# Nanobody contacts with a DUF5067 domain-containing protein

Target, a DUF5067 domain-containing protein from Eubacteriales: MMKKRLVRWLAFLAAAMFLFTGCGAKDFSMKEDMGIKVDGKWYPIFQDAAPLLSALGSDYELFAAPSCLYDGEDKEFAYAGCSVFTNPGNGGIDVWYIIRLTDDSLETARGIKVGDTKDAVVKAYGDKYYMESDYQMVYSISGKQGDLASPCMIIDFENDKVSCIEIYYPTNV

Starting nanobody binder, numbered sequentially along the chain: EVQLVESGGGVVQPGGSLRLSCVASRISYHNDIMAWYRQTPGNQRDWLATISLQGNTNYADSVKGRFTVSRDNAKNTVYLQMNSLRPEDTALYYCRDWDSGYWGQGTLVTVSS

Computed backbone of the complex, before any changes:
Amino acid sequence: MMKKRLVRWLAFLAAAMFLFTGCGAKDFSMKEDMGIKVDGKWYPIFQDAAPLLSALGSDYELFAAPSCLYDGEDKEFAYAGCSVFTNPGNGGIDVWYIIRLTDDSLETARGIKVGDTKDAVVKAYGDKYYMESDYQMVYSISGKQGDLASPCMIIDFENDKVSCIEIYYPTNV
Amino acid sequence: EVQLVESGGGVVQPGGSLRLSCVASRISYHNDIMAWYRQTPGNQRDWLATISLQGNTNYADSVKGRFTVSRDNAKNTVYLQMNSLRPEDTALYYCRDWDSGYWGQGTLVTVSS
């Protein structure tokens, strides 16, 4: 009984701290933002995809094609609400370099989901972004528009709501 | 989100040619790799060809030597030139923005005598 109440208090405090940090949001960073959390565990991008794919499960459709840049195949592991994109790595592994979120089943490191408003995104991540187009917002490590080698988070909007989120580590530079 | 529109499908005789186009009205942030696929009823989409932004290409063995992928980056357009068409090439043809996973609606190619 006391453990459940303590856990609820800790979860409440974590949620409150998140809600109060929007305008003073930390800069977008490789360590904290370039990955995905699945069932409480953090998976950093640009690593062997096998642990992440194990956590997401086996209910995916696989699309594969010979890579233009590497020996082996580029792949998409397409789940109902997200996709994981991989390049071939050494030793026959699949190295993931994109996760794309298309529904609200997963959230970004700072708690943003498909369906959130633009205001919620800016509250969580701050105003150090650029608009790549009138519907596409980018938070990047370099902060430089046009720097195609910079790891980034890309957020698409439809009607002021997040419609798609990508965490992208450029490998084709 | 990426919006892709294929065109150029139709009915041709065996040994004929068609040129498919794929026009992007919105492009992905990482619009580097475009691909062509085809699909027959009841089957998975089959990869045919890939072209990078720099013009590097790969082809499936089934179409190598008969199909040529090219792109015009100023028009955000990718082409598939299909020569020496066979009845087995009858399918719905899709373009795909590979790194985003977005697909066009498809254009139907029918090869029949």

All structures and binding effects here come from computation, not from measurement.

## Binder position 29 and the surrounding loops

What happens with phenylalanine in place of the binder's Tyr29 and leucine in place of Gly101?

Prediction: The pair impairs binding, and no reliable pose emerges. Tyr29, in CDR1, hydrogen-bonds to target Tyr130 and rests against a patch that includes Val138, Leu148, Ile154 and Tyr168. Phenylalanine lacks the hydroxyl for that bond, while leucine adds bulk where CDR3 skims target Glu76, Phe85 and Arg100. Either could be responsible.

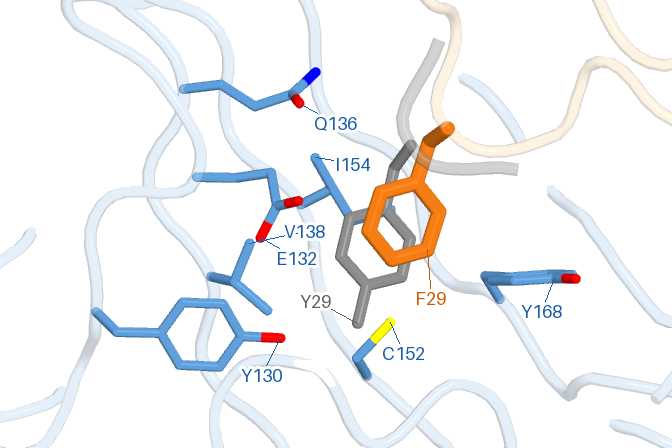
Phenylalanine in place of Tyr29 near target Tyr130, Val138 and Ile154, with the old side chain gray, the new one orange and target residues blue. The close-ups each come from a single predicted structure, whose polar contacts are dashed; the text follows the consensus of the predictions, so the two can differ.

How does the binder fare with phenylalanine in place of Asn56 and methionine in place of Tyr102?

Prediction: The complex is greatly destabilized, and its arrangement becomes uncertain. Asn56, in CDR2, only grazes target Cys68, as Tyr102 in CDR3 does target Arg100. Such light contacts do not explain so large a loss.

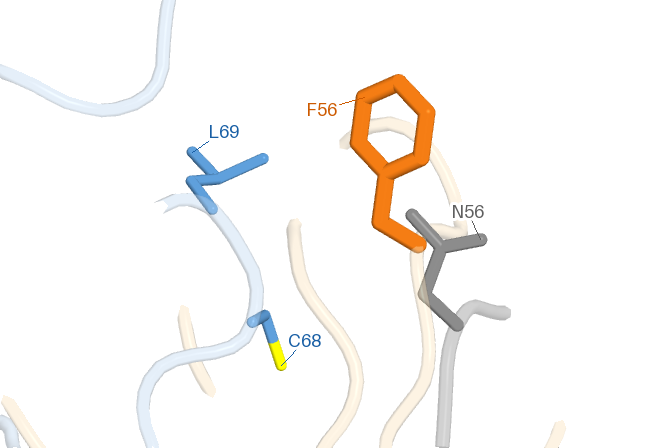
Phenylalanine in place of Asn56, beside target Cys68 and Leu69.

What about arginine in place of the binder's Tyr29, isoleucine in place of Asn56 and histidine in place of Asn58?

Prediction: Binding improves, and this variant becomes the incumbent, the best design so far. Arg29 keeps only the contact with target Ile154, and Ile56 still just grazes target Cys68. His58 trades a hydrogen bond to the backbone of target Ser67 for packing against Pro66 and Cys68.

Elsewhere, binder Ser52 settles against Cys68 and the backbone of Glu1 bonds to target Tyr135, while binder His30 loses touch with target Ile98. A closer fit around Cys68 may help, but no mutation can be credited individually.

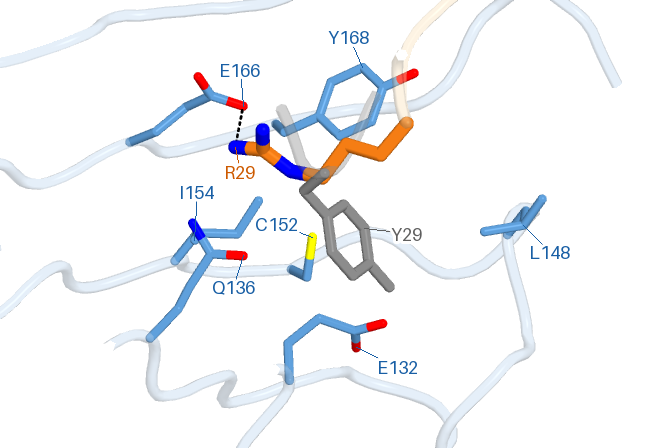
Arginine in place of Tyr29, near target Glu132, Ile154 and Tyr168.

What follows from glycine in place of the binder's Arg29, leucine in place of Asp99 and alanine in place of Gly101?

Prediction: Together they severely impair binding, leaving no dependable pose. Glycine removes the side chain lying on target Ile154. Leucine cannot reproduce the side-chain hydrogen bond from Asp99, in CDR3, to target Tyr97, and alanine adds a methyl near target Phe85 and Arg100. The loss could have several sources.

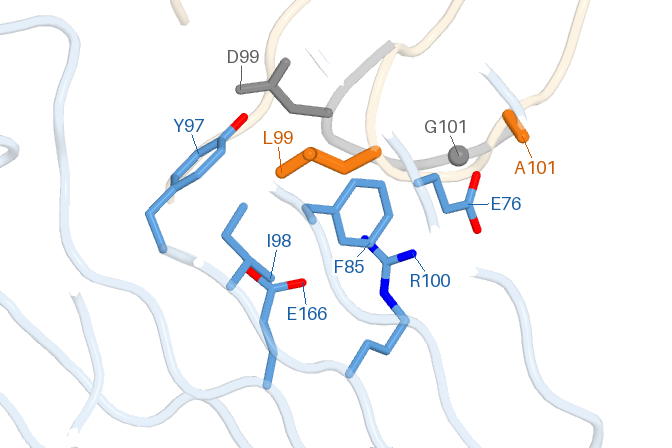
Leucine in place of Asp99 and alanine in place of Gly101, near target Phe85, Tyr97 and Arg100.

## Around target Cys68, Asn172 and Tyr97

What does methionine in place of the binder's Ile56 do alone?

Prediction: It destabilizes the complex, so Ile56 stays. The longer, flexible methionine packs against target Cys68, which isoleucine only brushes. The contacts do not account for this result, and more contact need not mean a better design.

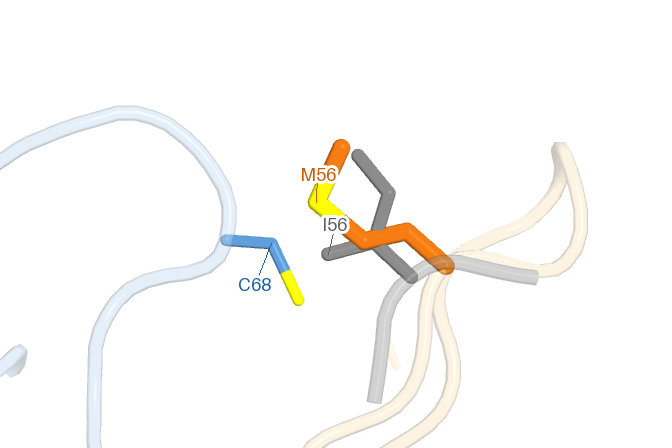
Methionine in place of Ile56, beside target Cys68.

And aspartate in place of the binder's Asn31?

Prediction: Binding is sharply impaired, with no convincing pose. Asn31, in CDR1, lies against target Asn172. Aspartate is about the same size but exchanges a neutral amide for a negative charge, which suggests that the amide matters in this spot.

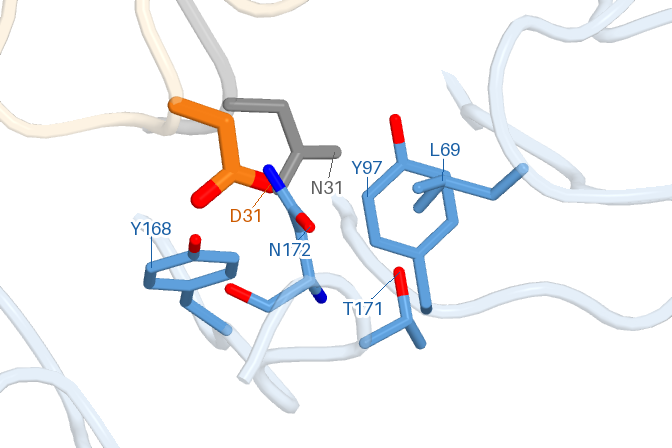
Aspartate in place of Asn31, near target Leu69, Thr171 and Asn172.

What is the effect of glutamate in place of the binder's Asp99?

Prediction: This mutation stabilizes the complex and is carried forward. Glu99 retains the hydrogen bond and packing with target Tyr97, along with a backbone hydrogen bond to target Arg100, and it also reaches target Ile98. The extra methylene probably adds nonpolar contact while preserving the carboxylate's polar role.

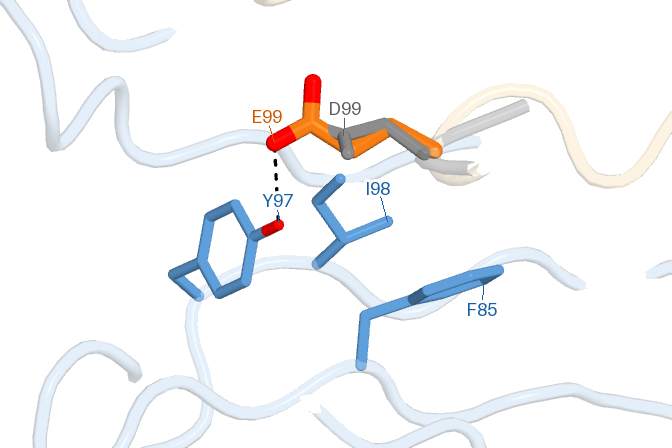
Glutamate in place of Asp99, beside target Phe85, Tyr97 and Ile98.

How does phenylalanine in place of the binder's Ser52 affect the new incumbent?

Prediction: The complex is strongly destabilized, and the binder cannot be placed with confidence. The small Ser52, in CDR2, sits against target Cys68. A phenyl ring may be too large for that space, and it also gives up serine's hydroxyl.

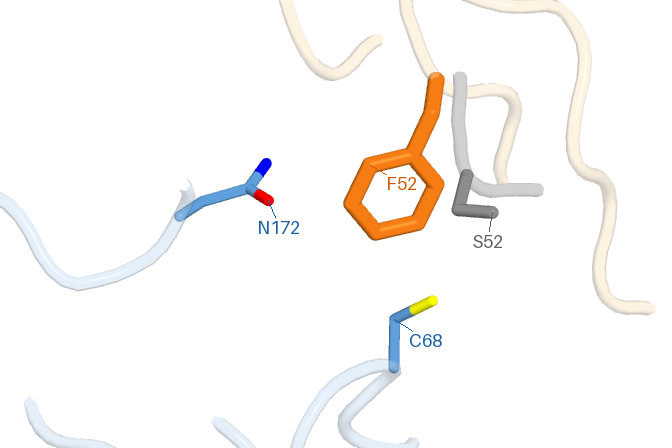
Phenylalanine in place of Ser52, near target Cys68 and Asn172.

What about glutamine in place of the binder's Asn31?

Prediction: This variant binds much more poorly. In the incumbent, Asn31 lightly touches target Leu69, Tyr168, Thr171 and Asn172. Gln31 holds no lasting contact, although binder Arg29 gains packing on target Leu148. Since keeping the amide fails, as does keeping the size with aspartate, the position seems to need both, perhaps to shape CDR1.

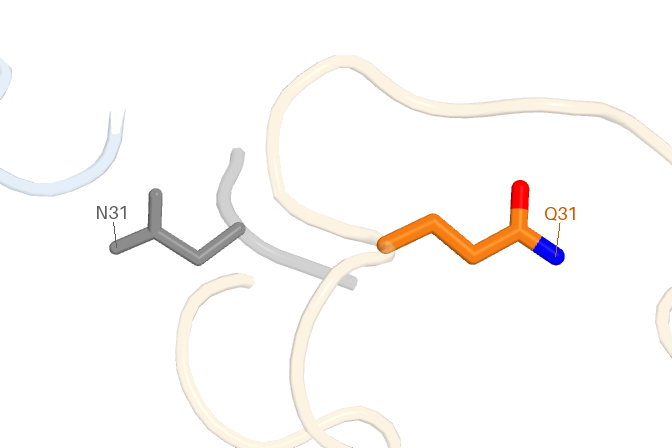
Glutamine in place of Asn31, with the old binder laid onto the new pose and no target residue close enough to draw.

## Across the binder's three loops

What results from glycine in place of the binder's Ser52 and histidine in place of Glu99?

Prediction: The combination badly impairs binding and yields no trustworthy pose. Glycine removes the side chain that meets target Cys68. Histidine puts a ring where glutamate bonds to target Tyr97 and packs on Ile98. With both sites altered, the blame cannot be divided.

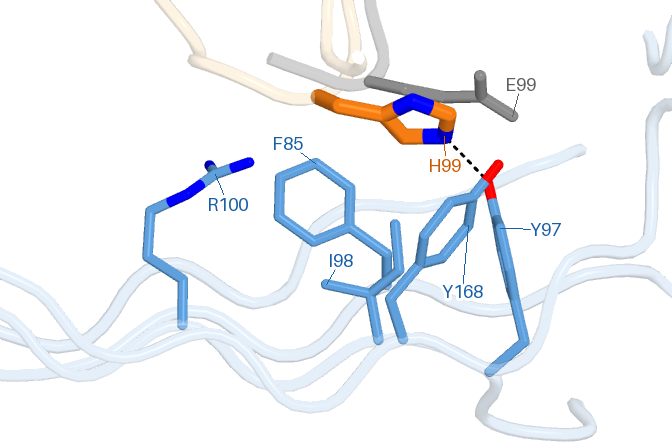
Histidine in place of Glu99, near target Tyr97, Ile98 and Arg100.

What does glycine in place of the binder's Arg29 do by itself?

Prediction: It greatly destabilizes the complex, leaving the pose unresolved. Arg29 rests on target Ile154, and glycine both removes that contact and loosens the backbone. This variant isolates the mutation, so the inference that position 29 needs a side chain is firmer.

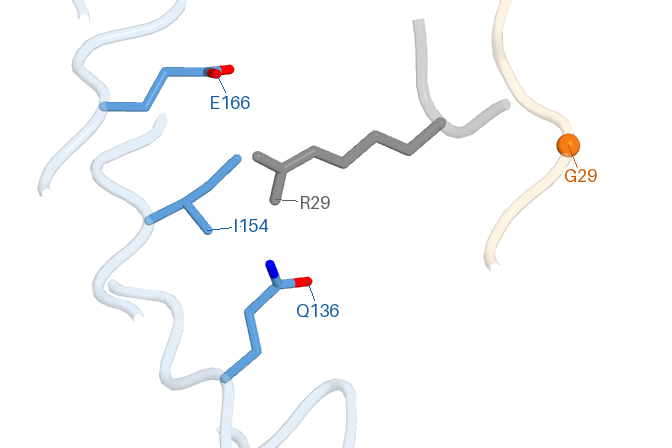
Glycine in place of Arg29, with the variant laid onto the earlier design's pose near target Gln136, Ile154 and Glu166.

Next, what of asparagine in place of the binder's Ser52, leucine in place of His58 and aspartate in place of Gly101?

Prediction: Binding is heavily impaired, and no clear pose is found. In the incumbent, His58 packs on target Pro66 and Cys68 and also hydrogen-bonds to the Ser67 backbone, which leucine's side chain cannot do. Asparagine adds bulk beside Cys68, and aspartate adds charge near target Arg100. Any of them might contribute.

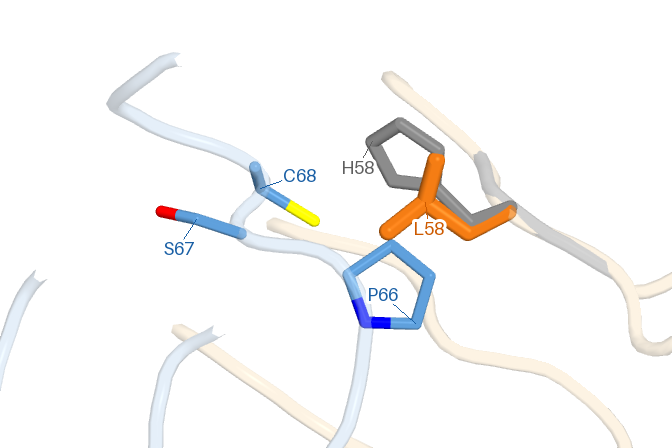
Leucine in place of His58, with the variant laid onto the earlier design's pose beside target Pro66, Ser67 and Cys68.

## The CDR2 edge and the charged contacts

What happens with glutamate in place of the binder's Gln54 and methionine in place of Ile56?

Prediction: The pair improves binding and becomes the incumbent. Gln54 has no persistent target contact, whereas Glu54 brushes target Asn172. Both Ile56, in this background, and Met56 pack on target Cys68. Methionine alone was unfavorable earlier, so the gain may come from Glu54, the pairing or the Glu99 now present. The small change in contacts does not settle it.

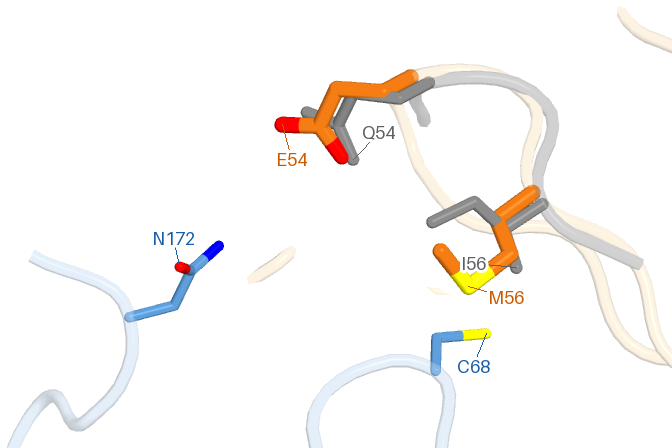
Methionine in place of Ile56 and glutamate in place of Gln54, near target Cys68 and Asn172.

How does the binder respond to tyrosine in place of Arg29, glutamine in place of Ser52 and methionine in place of Gly101?

Prediction: The complex is far less stable, with no well-defined pose. The incumbent's Arg29 now hydrogen-bonds to target Tyr130 and forms a salt bridge with Glu132, besides packing on Ile154. Tyrosine cannot supply that charge, yet it was accommodated in the starting design. Added bulk beside target Cys68, or near Phe85 and Arg100, could matter as much.

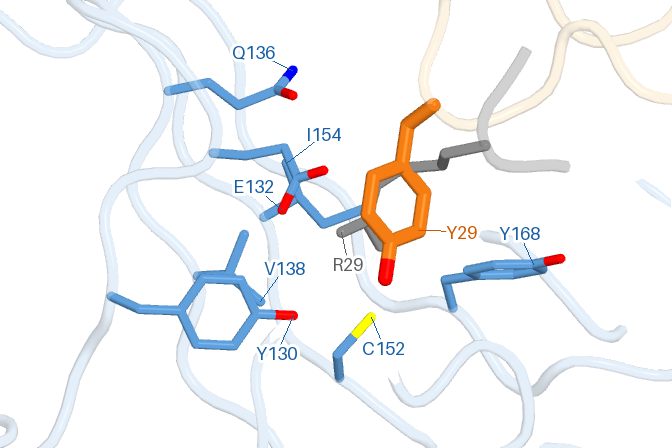
Tyrosine in place of Arg29, near target Tyr130, Glu132 and Ile154.

What is the outcome of tyrosine in place of the binder's Arg96?

Prediction: Binding is drastically impaired, and the pose becomes unreliable. Arg96, in CDR3, forms a salt bridge with target Glu76. A neutral ring cannot replace that charge pairing, which is the likeliest reason for the loss.

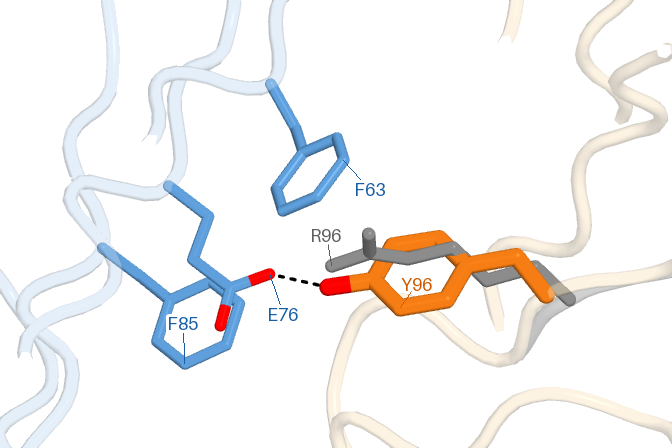
Tyrosine in place of Arg96, near target Phe63, Glu76 and Phe85.

## The whole interface

The best design overall carries Arg29, Glu54, Met56, His58 and Glu99. It is predicted to bind far better than the starting nanobody, with a confidently modelled interface.

Final sequence: EVQLVESGGGVVQPGGSLRLSCVASRISRHNDIMAWYRQTPGNQRDWLATISLEGMTHYADSVKGRFTVSRDNAKNTVYLQMNSLRPEDTALYYCRDWESGYWGQGTLVTVSS

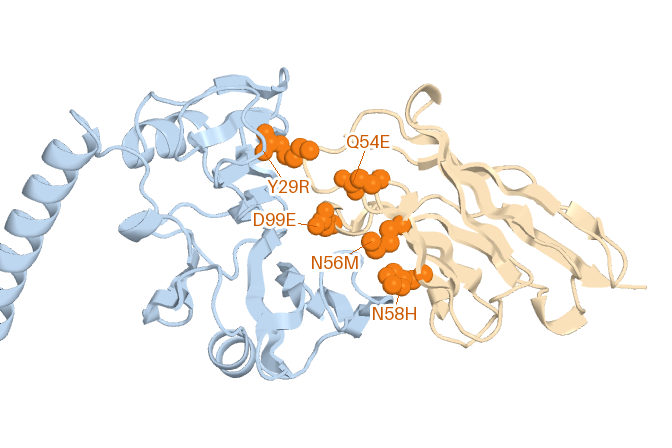
The final complex, with the target pale blue, the binder pale orange and the side chains that differ from the start as orange spheres.

What does this target want from a binder? The predictions favor positive side chains facing its acids: binder Arg96 at target Glu76, and Arg29 at Glu132, where it also meets Tyr130 and Ile154. They favor glutamate at binder position 99, long enough to pack on target Ile98 while bonding to Tyr97.

Around target Pro66 to Cys68, the favored combination is a small serine at binder position 52, a histidine at 58 that both packs and hydrogen-bonds, and methionine at 56 accompanied by Glu54.

Binder aromatics supply much of the remaining modelled contact, though none of these was varied. Trp47 lies on target Ala65 and Pro66, Trp98 on Phe63 to Ala65 plus Asp74 and Lys75, and Trp103 on Phe63. Binder His30 bonds to target Glu166 and rests on Tyr168.

The predictions argue against glycine at binder position 29, a bulky ring at 52, loss of the charge at 96, and even conservative changes to Asn31. Keeping Gly101 is prudent too, since every variant that replaced it fared worse, though always alongside other mutations.